The target was the PTS sugar transporter subunit IIA from Streptomyces.

Target sequence: MGNHNGDQPRAGNHNGDQPRAASCGILVTGHGRFAGGLVGAIEVIMGPQDGLRAVDFPETDTAAQLRDNLTRGLAALEDHDSVVVFCDLRGGSPFNVMNELRGTRSGVEIVYGVNLPLLLAFISERDRGESVGALIRSAVEDGHSGLGRFEAPAQATTPSDGDDDWA

Starting antibody Fv, numbered sequentially along each chain (H: heavy, L: light; target residues have no prefix): VH: EVQLVQSGAEVKKPGASVKVSCKASGYFFIYVNIYWVRQAPGQGLEWIGEIRHLSGKKNFNEKFKSRATLTVDTSTSTAYLELSSLRSEDTAVYYCARDQNLDYWGQGTLVTVSS VL: DIQMTQSPSSLSASVGDRVTITCKASQNVGRRVAWFQQKPGKAPKGLIRSRGKQYSGVPSRFSGSGSGTDFTLTISSLQPEDFATYYCQQYQGKSLTFGQGTKVEIK

Predicted structure:
């Protein structure tokens, strides 16, 4: 019984007559330009993505400014039943502020220590009917698989000038 | 300019295997999964399975799970479907399609199984 | 597996007609239904997903509605290029399943 009633009435101001986003929202946050850099890369690779937001934490911002920015980032995703927040570091300020803010809205999940493969994997499957937790577990697994040290094949010469794996 | 180009038509005898290729271009292949769908003559569409390109995890239609093998070669941006123990009812056009949305499709590969 | 049953199996219509095709899921699939168009000898082409979101390049005359178990594809004013077979498809479960198809023919 893989039935999920995601289209039933939900928390928030939207009624049942309004179109709803088909997938969970994504908020990327981290120190410096971490979030903007990752979202920028995602959009080069996959094109524009609905419900994908970046909130940076530059050296010039205070914790109060970070909280305000993250609050606005969540508000921009209010049309989504759930939001997954992708943080750079467990225990960093973006993580800690998001952990405090997640209680103000149902359906907020936090993922930390993220990389580009993890985010690409999540985006490519986020519309499926699996639970958000299952989608996160699969994306985290892909993130681990996408991290590594290059080792040339034993029988082939290594490409001399770059990666031809890039599509 | 996303393109999926499949290998050519195949004629096989019952009990043989076939391996269909699907070469992708115009996007970053390793990060967007390939789905396989077939269509028997005069019939509808039937999903076979997909593979997660990074982890290698597969999800199959149970009908095919024991006979289908899904692989990818990220160095050539090519996905493969191998179907073993072929039967006449496996005669179909086999398609690859990109992403959970099936937003781009290959041209199809006709596999004919006859004695 | 979640079964998708389309109706009608075929229909005849004229250019300019409003065409409605329905699809019933054997279980609740939420809003996770997509619609595809296929012409003879060609691969399918996505039209509508998630009950109304159009794929890239799809004309505005194509719309989708429904949730739960009952879904509808509507072509508001049929054009000559719309004579084709249409499939619904659910993606709620681990399995993806398609309806049996609806052939739209010129009257």
């Amino acid at each position: 019984m893989g039935n999920h009633n995601g289209d039933q009435p939900r928390a928030g101001n939207h009624n049942g007559d309004q179109p709803r986003a088909a997938s969970c929202g994504i908020l990327v946050t981290g120190h410096g330009r971490f979030a903007g850099g990752l979202v920028g890369a995602i959009e080069v690779i996959m094109g524009p993505q609905d419900g994908l937001r970046a909130v940076d934490f530059p050296e010039t911002d205070t914790a109060a400014q970070l909280r305000d920015n993250l609050t606005r980032g969540l508000a921009a995703l209010e049309d989504h039943d759930s939001v997954v927040v992708f943080c750079d570091l467990r225990g960093g300020s973006p993580f800690n502020v998001m952990n405090e803010l997640r209680g103000t809205r149902s359906g907020v999940e936090i993922v930390y220590g993220v990389n580009l493969p993890l985010l690409l994997a999540f985006i490519s499957e986020r519309d499926r009917g699996e639970s958000v937790g299952a989608l996160i577990r699969s994306a985290v697994e892909d993130g681990h698989s996408g991290l590594g040290r290059f080792e040339a094949p034993a029988q082939a010469t290594t490409p001399s000038d770059g990666d031809d794996d890039w599509a | 300019e996303v393109q999926l180009v499949q290998s050519g038509a195949e004629v096989k005898k019952p009990g043989a295997s076939v391996k269909v290729s699907c070469k992708a271009s115009g996007y970053f292949f390793i990060y967007v999964n390939i789905y396989w769908v077939r269509q028997a003559p005069g019939q509808g569409l039937e999903w076979i399975g997909e593979i997660r390109h990074l982890s290698g995890k597969k999800n199959f239609n149970e009908k095919f799970k024991s006979r289908a093998t899904l692989t990818v070669d990220t160095s050539t941006s090519t996905a493969y479907l191998e179907l073993s123990s072929l039967r006449s009812e496996d005669t179909a056009v086999y398609y690859c399609a990109r992403d959970q949305n099936l937003d781009y499709w290959g041209q199809g590969t006709l596999v004919t199984v006859s004695s | 597996d979640i079964q998708m049953t389309q109706s009608p199996s075929s229909l005849s219509a004229s250019v300019g007609d409003r065409v409605t095709i329905t699809c019933k899921a054997s279980q609740n699939v939420g809003r996770r239904v997509a619609w595809f168009q296929q012409k003879p000898g060609k691969a399918p082409k996505g039209l509508i997903r998630s009950r109304g979101k159009q794929y890239s390049g799809v004309p505005s005359r194509f719309s989708g509605s429904g949730s739960g178990t009952d879904f509808t594809l509507t072509i508001s004013s049929l054009q000559p290029e719309d004579f084709a077979t249409y499939y619904c498809q659910q993606y709620q479960g681990k399995s993806l399943t398609f309806g049996q198809g609806t052939k739209v023919e010129i009257k």

All structures and binding outcomes here came from prediction, and none was measured.

The first design carried L:K94Y, replacing a CDR-L3 lysine that hydrogen-bonded to R128 through its backbone and rested against E130. The swap was predicted to impair binding severely. No reliable pose emerged, so contacts could not explain the loss.

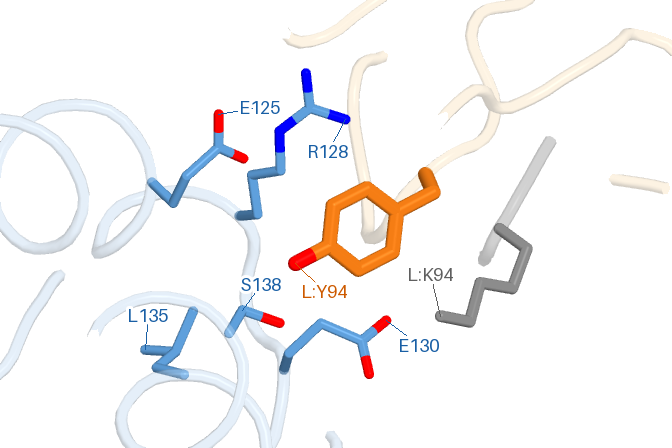
L:K94Y near R128 and E130, with the old side chain gray, the new one orange and target residues blue. In every panel, a dashed line is a polar contact in that particular model; the text counts only contacts that most of the models share.

H:Y31I/H:K57R changed a CDR-H1 tyrosine lying on P117 and L120 and a CDR-H2 lysine paired with E141. This design ranked worse than the start. Isoleucine kept only L120, while arginine bridged to both E141 and D142, and H:S55 lost its backbone bond to D142. The extra salt bridges apparently did not repay these losses.

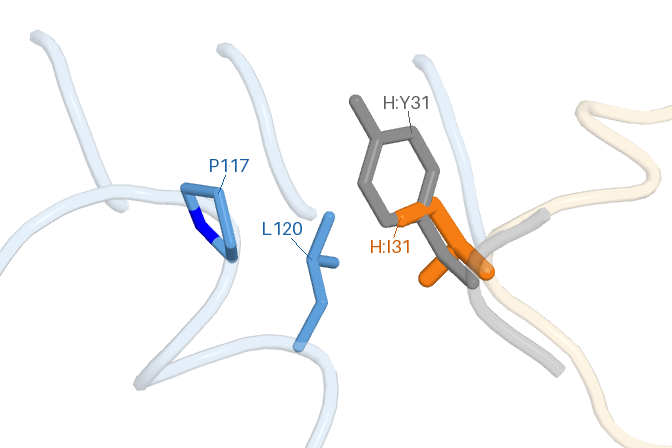
H:Y31I beside P117 and L120.

In H:S55N/L:K94H, the serine that bonded twice to D142 was exchanged along with the lysine at R128 and E130. The calculation strongly disfavored the pair. The complex could not be modelled with confidence, and neither swap could be singled out.

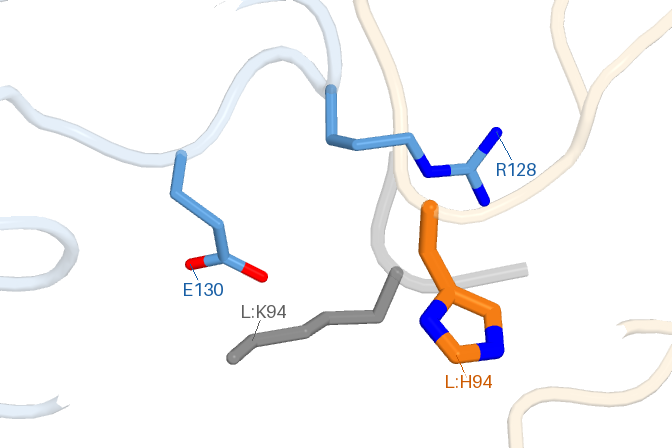
L:K94H with R128 and E130.

L:L96T altered a CDR-L3 leucine that only grazed R128. It ranked far worse than the start. Threonine made no lasting target contact, the pose shifted, and H:Y35 and H:S55 lost hydrogen bonds to E125 and D142, respectively. The leucine may have supported the binding loops from within the antibody.

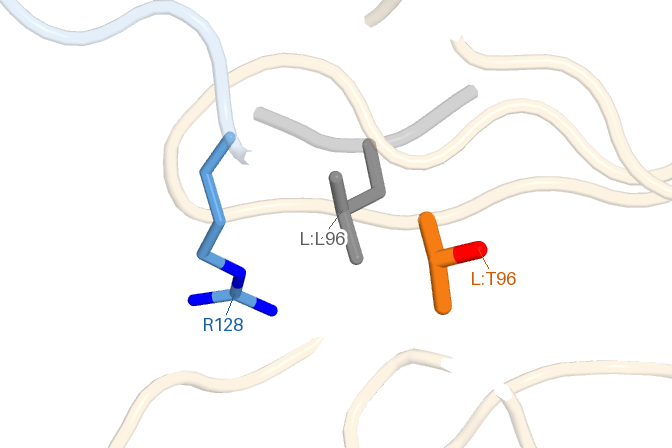
L:L96T next to R128.

H:F28T/L:R32E replaced a CDR-H1 phenylalanine resting on I45 and a CDR-L1 arginine that bonded to the D127 backbone and lay along R128 and G129. Together they were expected to hurt greatly. The antibody adopted a different pose, with threonine scarcely reaching I45 and glutamate brushing A22 and S23. Lost hydrophobic contact or repulsion from D127 could have been responsible.

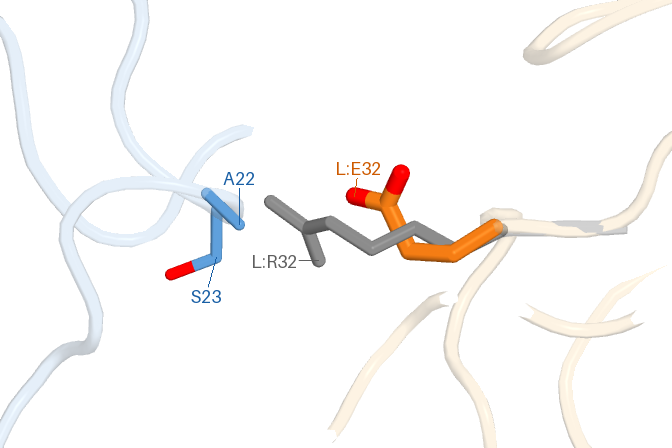
L:R32E near A22 and S23, with the old binder overlaid on the new pose.

Next came H:Y31M/L:R31Y, at the tyrosine covering P117 and L120 and a CDR-L1 arginine touching R20. The design ranked worse than the start. Methionine turned to I45 and M46, and the new tyrosine found no stable partner, so leaving either original patch may have been costly.

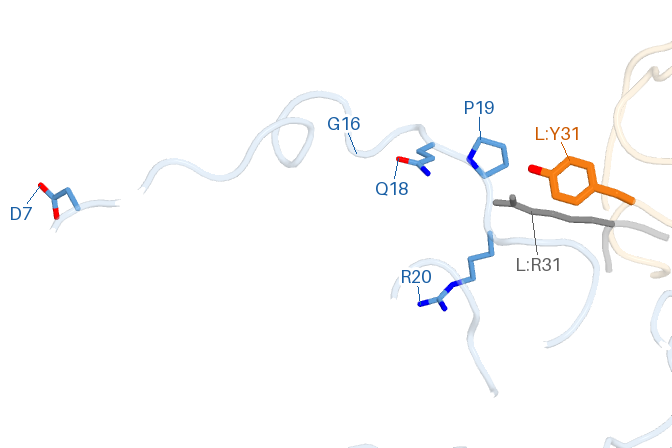
L:R31Y with G16, P19 and R20.

H:Q100T/L:G30N exchanged a CDR-H3 glutamine, which bonded to the backbone of I123, S124, R126 and D127, and a CDR-L1 glycine with no consistent contact. The pair was predicted to improve binding and was carried forward as the best design so far. In a shifted pose, threonine kept the S124 bond, touched R128 and hydrogen-bonded to E125, while asparagine remained unengaged. A short hydroxyl side chain may have suited the E125 carboxylate, although neither swap was tested alone.

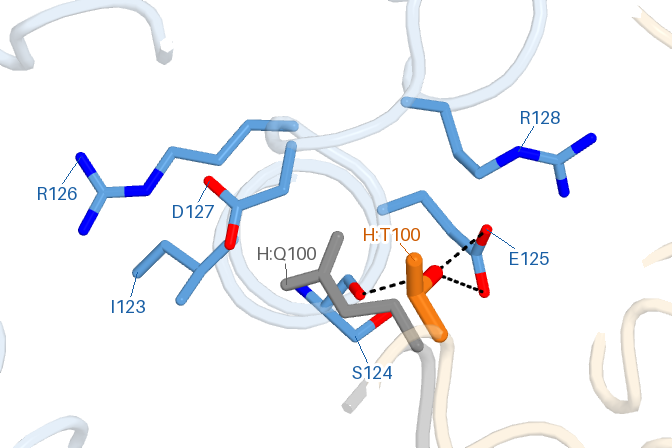
H:Q100T along target residues I123 to R128.

On this new background, H:S55N alone replaced the serine that held D142 through both backbone and side chain. It was strongly disfavored. Asparagine retained only the side-chain bond, and H:Y35 lost its bond to E125. Serine's small size probably let the loop backbone approach the carboxylate.

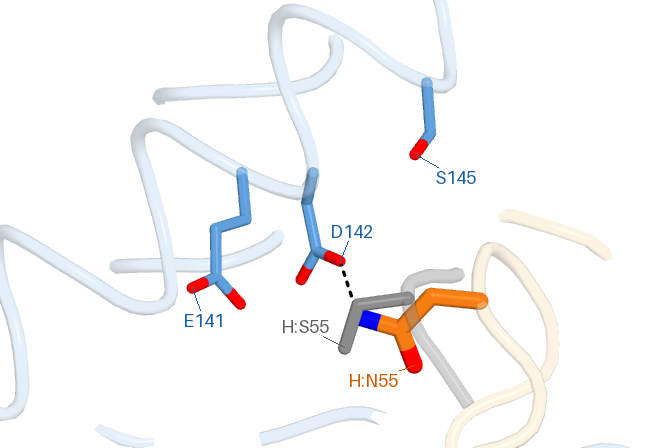
H:S55N beside E141, D142 and S145.

H:F28V/L:Y91M changed the phenylalanine on I45 and a CDR-L3 tyrosine that lay against D127 and shared a backbone hydrogen bond with G129. The result ranked worse than the best design so far. Methionine preserved both contacts, whereas valine lost I45. This suggested a need for reach at H:F28, without isolating it.

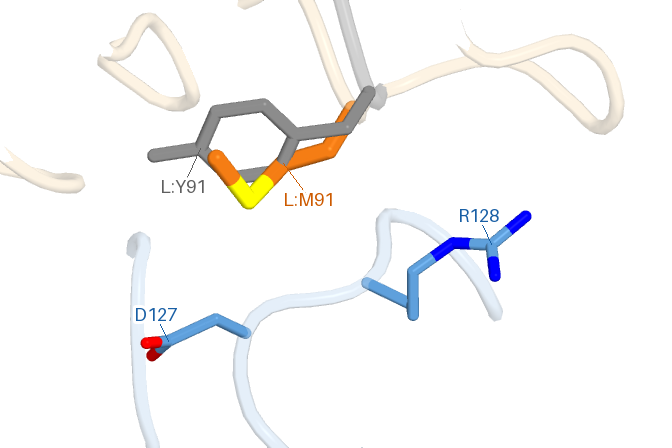
L:Y91M near D127 and R128.

L:Y91P put proline in place of that same tyrosine beside D127 and G129. The calculation favored it, making this the best design so far. Proline kept both contacts and added packing and a backbone hydrogen bond to R128, while H:Y35 traded a bond to R128 for packing against E125 and R128. The compact, rigid ring may have shaped the loop to fit around the target arginine.

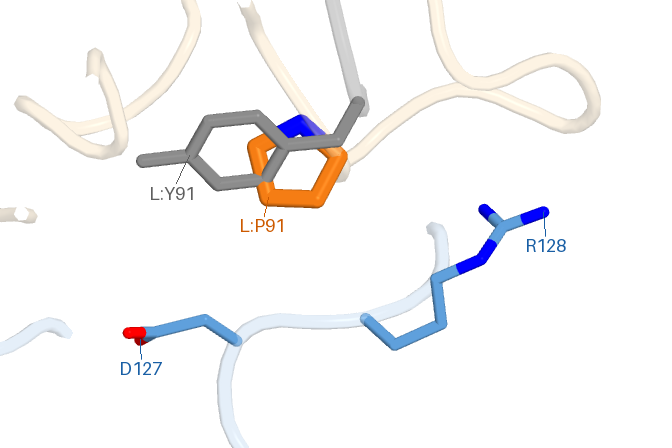
L:Y91P near D127 and R128.

H:R52K swapped a CDR-H2 arginine that leaned on S138 and formed a salt bridge with D142. The change was expected to hurt. Lysine kept the bridge and bonded to S138, but the pose moved and H:Y35 lost its contacts with E125 and R128. Arginine's shape thus seemed to matter beyond its charge.

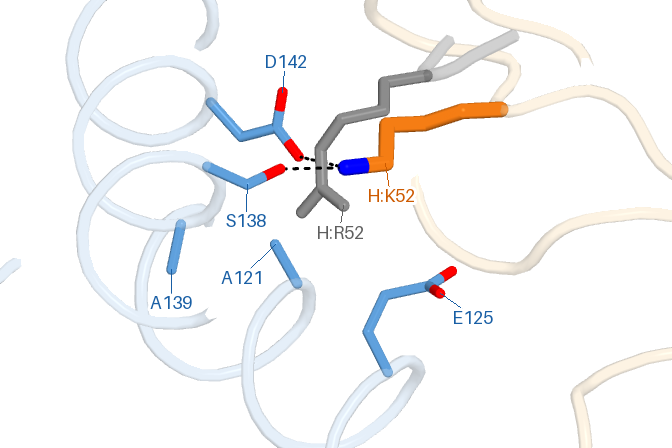
H:R52K among E125, S138 and D142.

L:K94Y/L:L96I revisited the lysine whose backbone bonded to R128 and the leucine that skimmed it. The design ranked far worse than the best so far. Tyrosine kept the bond and touched E130, and isoleucine packed against R128, but H:Y35 and H:R52 lost packing contacts. The local gains apparently came at the heavy chain's expense.

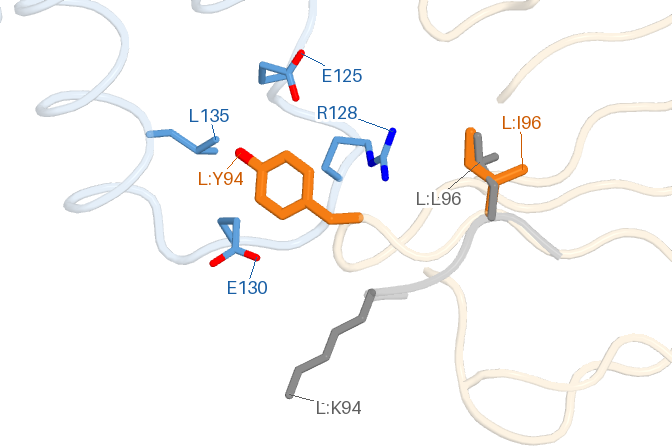
L:K94Y/L:L96I near E125, R128 and E130, with the old binder overlaid on the new pose.

L:R32S shortened the arginine that now bonded to the backbone of D127 and G129. Predicted binding was essentially unchanged, and the swap was not kept. Serine only brushed A22, while L:Q92 gained contact with R20. The arginine's bonds appeared dispensable, or were offset as the pose adjusted.

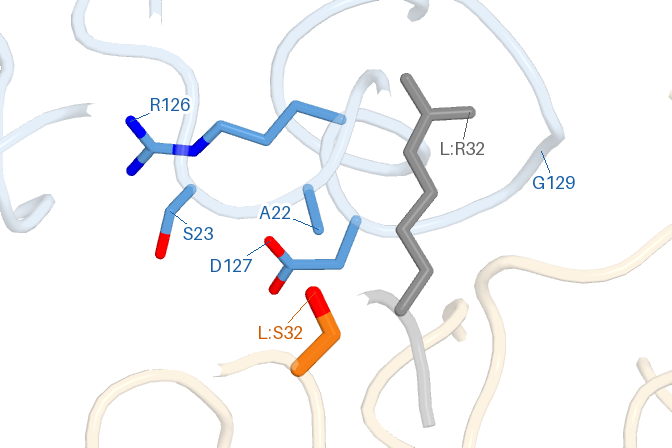
L:R32S with A22, D127 and G129.

H:V32F/L:K94Y replaced a CDR-H1 valine in faint contact with S124 and, again, the lysine bonded to R128. A large impairment of binding was predicted. Phenylalanine reached I45 and M46, but tyrosine lost the R128 bond, and H:Y35 and H:R52 again lost packing. Every design with an aromatic replacement for L:K94 had fared badly, making that swap the likelier cause.

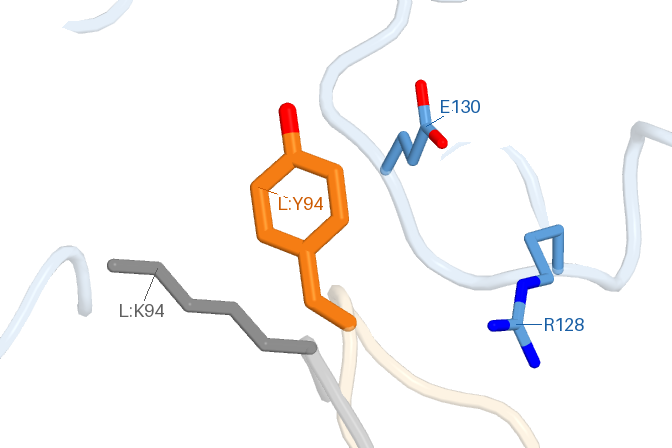
L:K94Y near R128 and E130, with the old binder overlaid on the new pose.

H:S55K/H:T100D introduced charges at the serine holding D142 and the threonine that bonded to E125 and touched D127 and R128. The calculation disfavored the combination. In a different pose, lysine formed a salt bridge with D142 without the backbone bond, and aspartate sat close to D127. Repulsion between the two acids plausibly contributed.

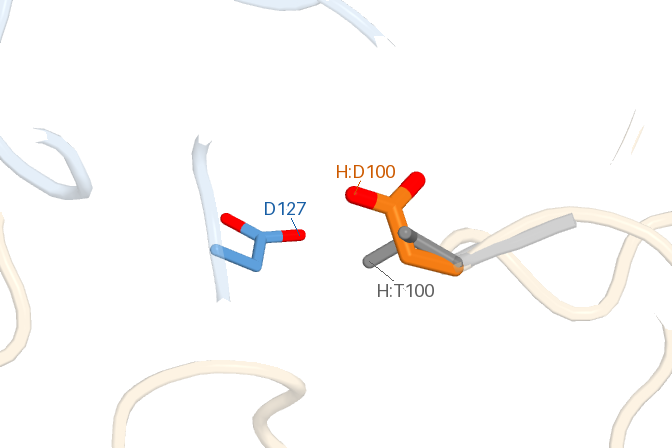
H:T100D beside D127, with the old binder overlaid on the new pose.

H:L54R/H:S55T changed the CDR-H2 leucine lying on D142 and S145 and the adjacent serine bonded to D142. This design ranked worse than the best so far. The antibody docked differently, with arginine bridging to D142 and threonine merely grazing E125. Once more, a salt bridge seemed a poor substitute for serine's paired hydrogen bonds.

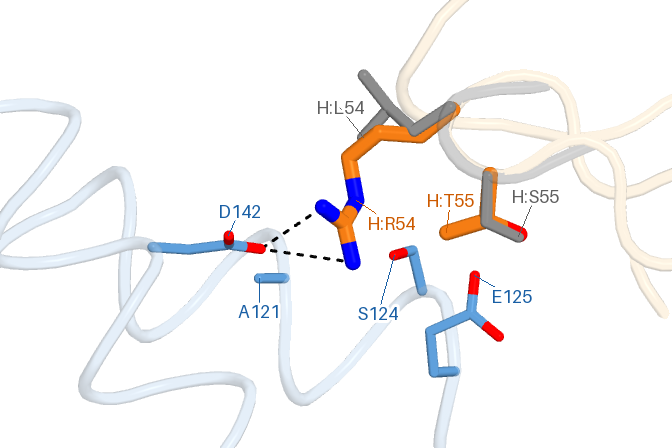
H:L54R/H:S55T near E125 and D142, with the old binder overlaid on the new pose.

The best design overall carried H:Q100T/L:G30N/L:Y91P. It ranked better than the start, and its interface was predicted with moderate confidence.

Final sequence: VH: EVQLVQSGAEVKKPGASVKVSCKASGYFFIYVNIYWVRQAPGQGLEWIGEIRHLSGKKNFNEKFKSRATLTVDTSTSTAYLELSSLRSEDTAVYYCARDTNLDYWGQGTLVTVSS VL: DIQMTQSPSSLSASVGDRVTITCKASQNVNRRVAWFQQKPGKAPKGLIRSRGKQYSGVPSRFSGSGSGTDFTLTISSLQPEDFATYYCQQPQGKSLTFGQGTKVEIK

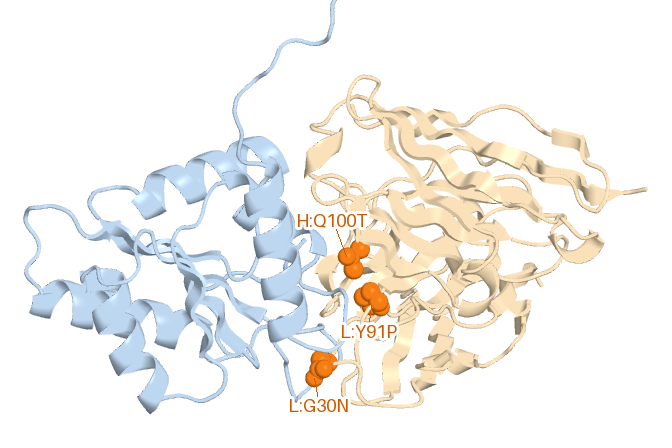
The final complex, with the target pale blue, the binder pale orange and side chains that differ from the start as orange spheres.

The predictions favored a binder that held both the E125 to E130 stretch and the helix bearing D142. At the first site, E125 took neutral hydrogen-bond donors at H:N33, H:Y35 and H:T100, while R128 paired with acidic H:E50 and the CDR-L3 backbone, where compact L:P91 was preferred to tyrosine. At the second, D142 was best served by arginine at H:R52, hydrophobic H:L54 and the small hydroxyl of H:S55. Aromatic H:F28 and H:Y31 covered I45, P117 and L120, though they were only ever changed alongside other swaps.

The calculations argued against aromatic residues at L:K94, anything larger at H:S55 and threonine at L:L96, and more tentatively against acids near D127. New salt bridges or packing contacts were generally not enough when they came with a loss of the existing hold on E125, R128 or D142.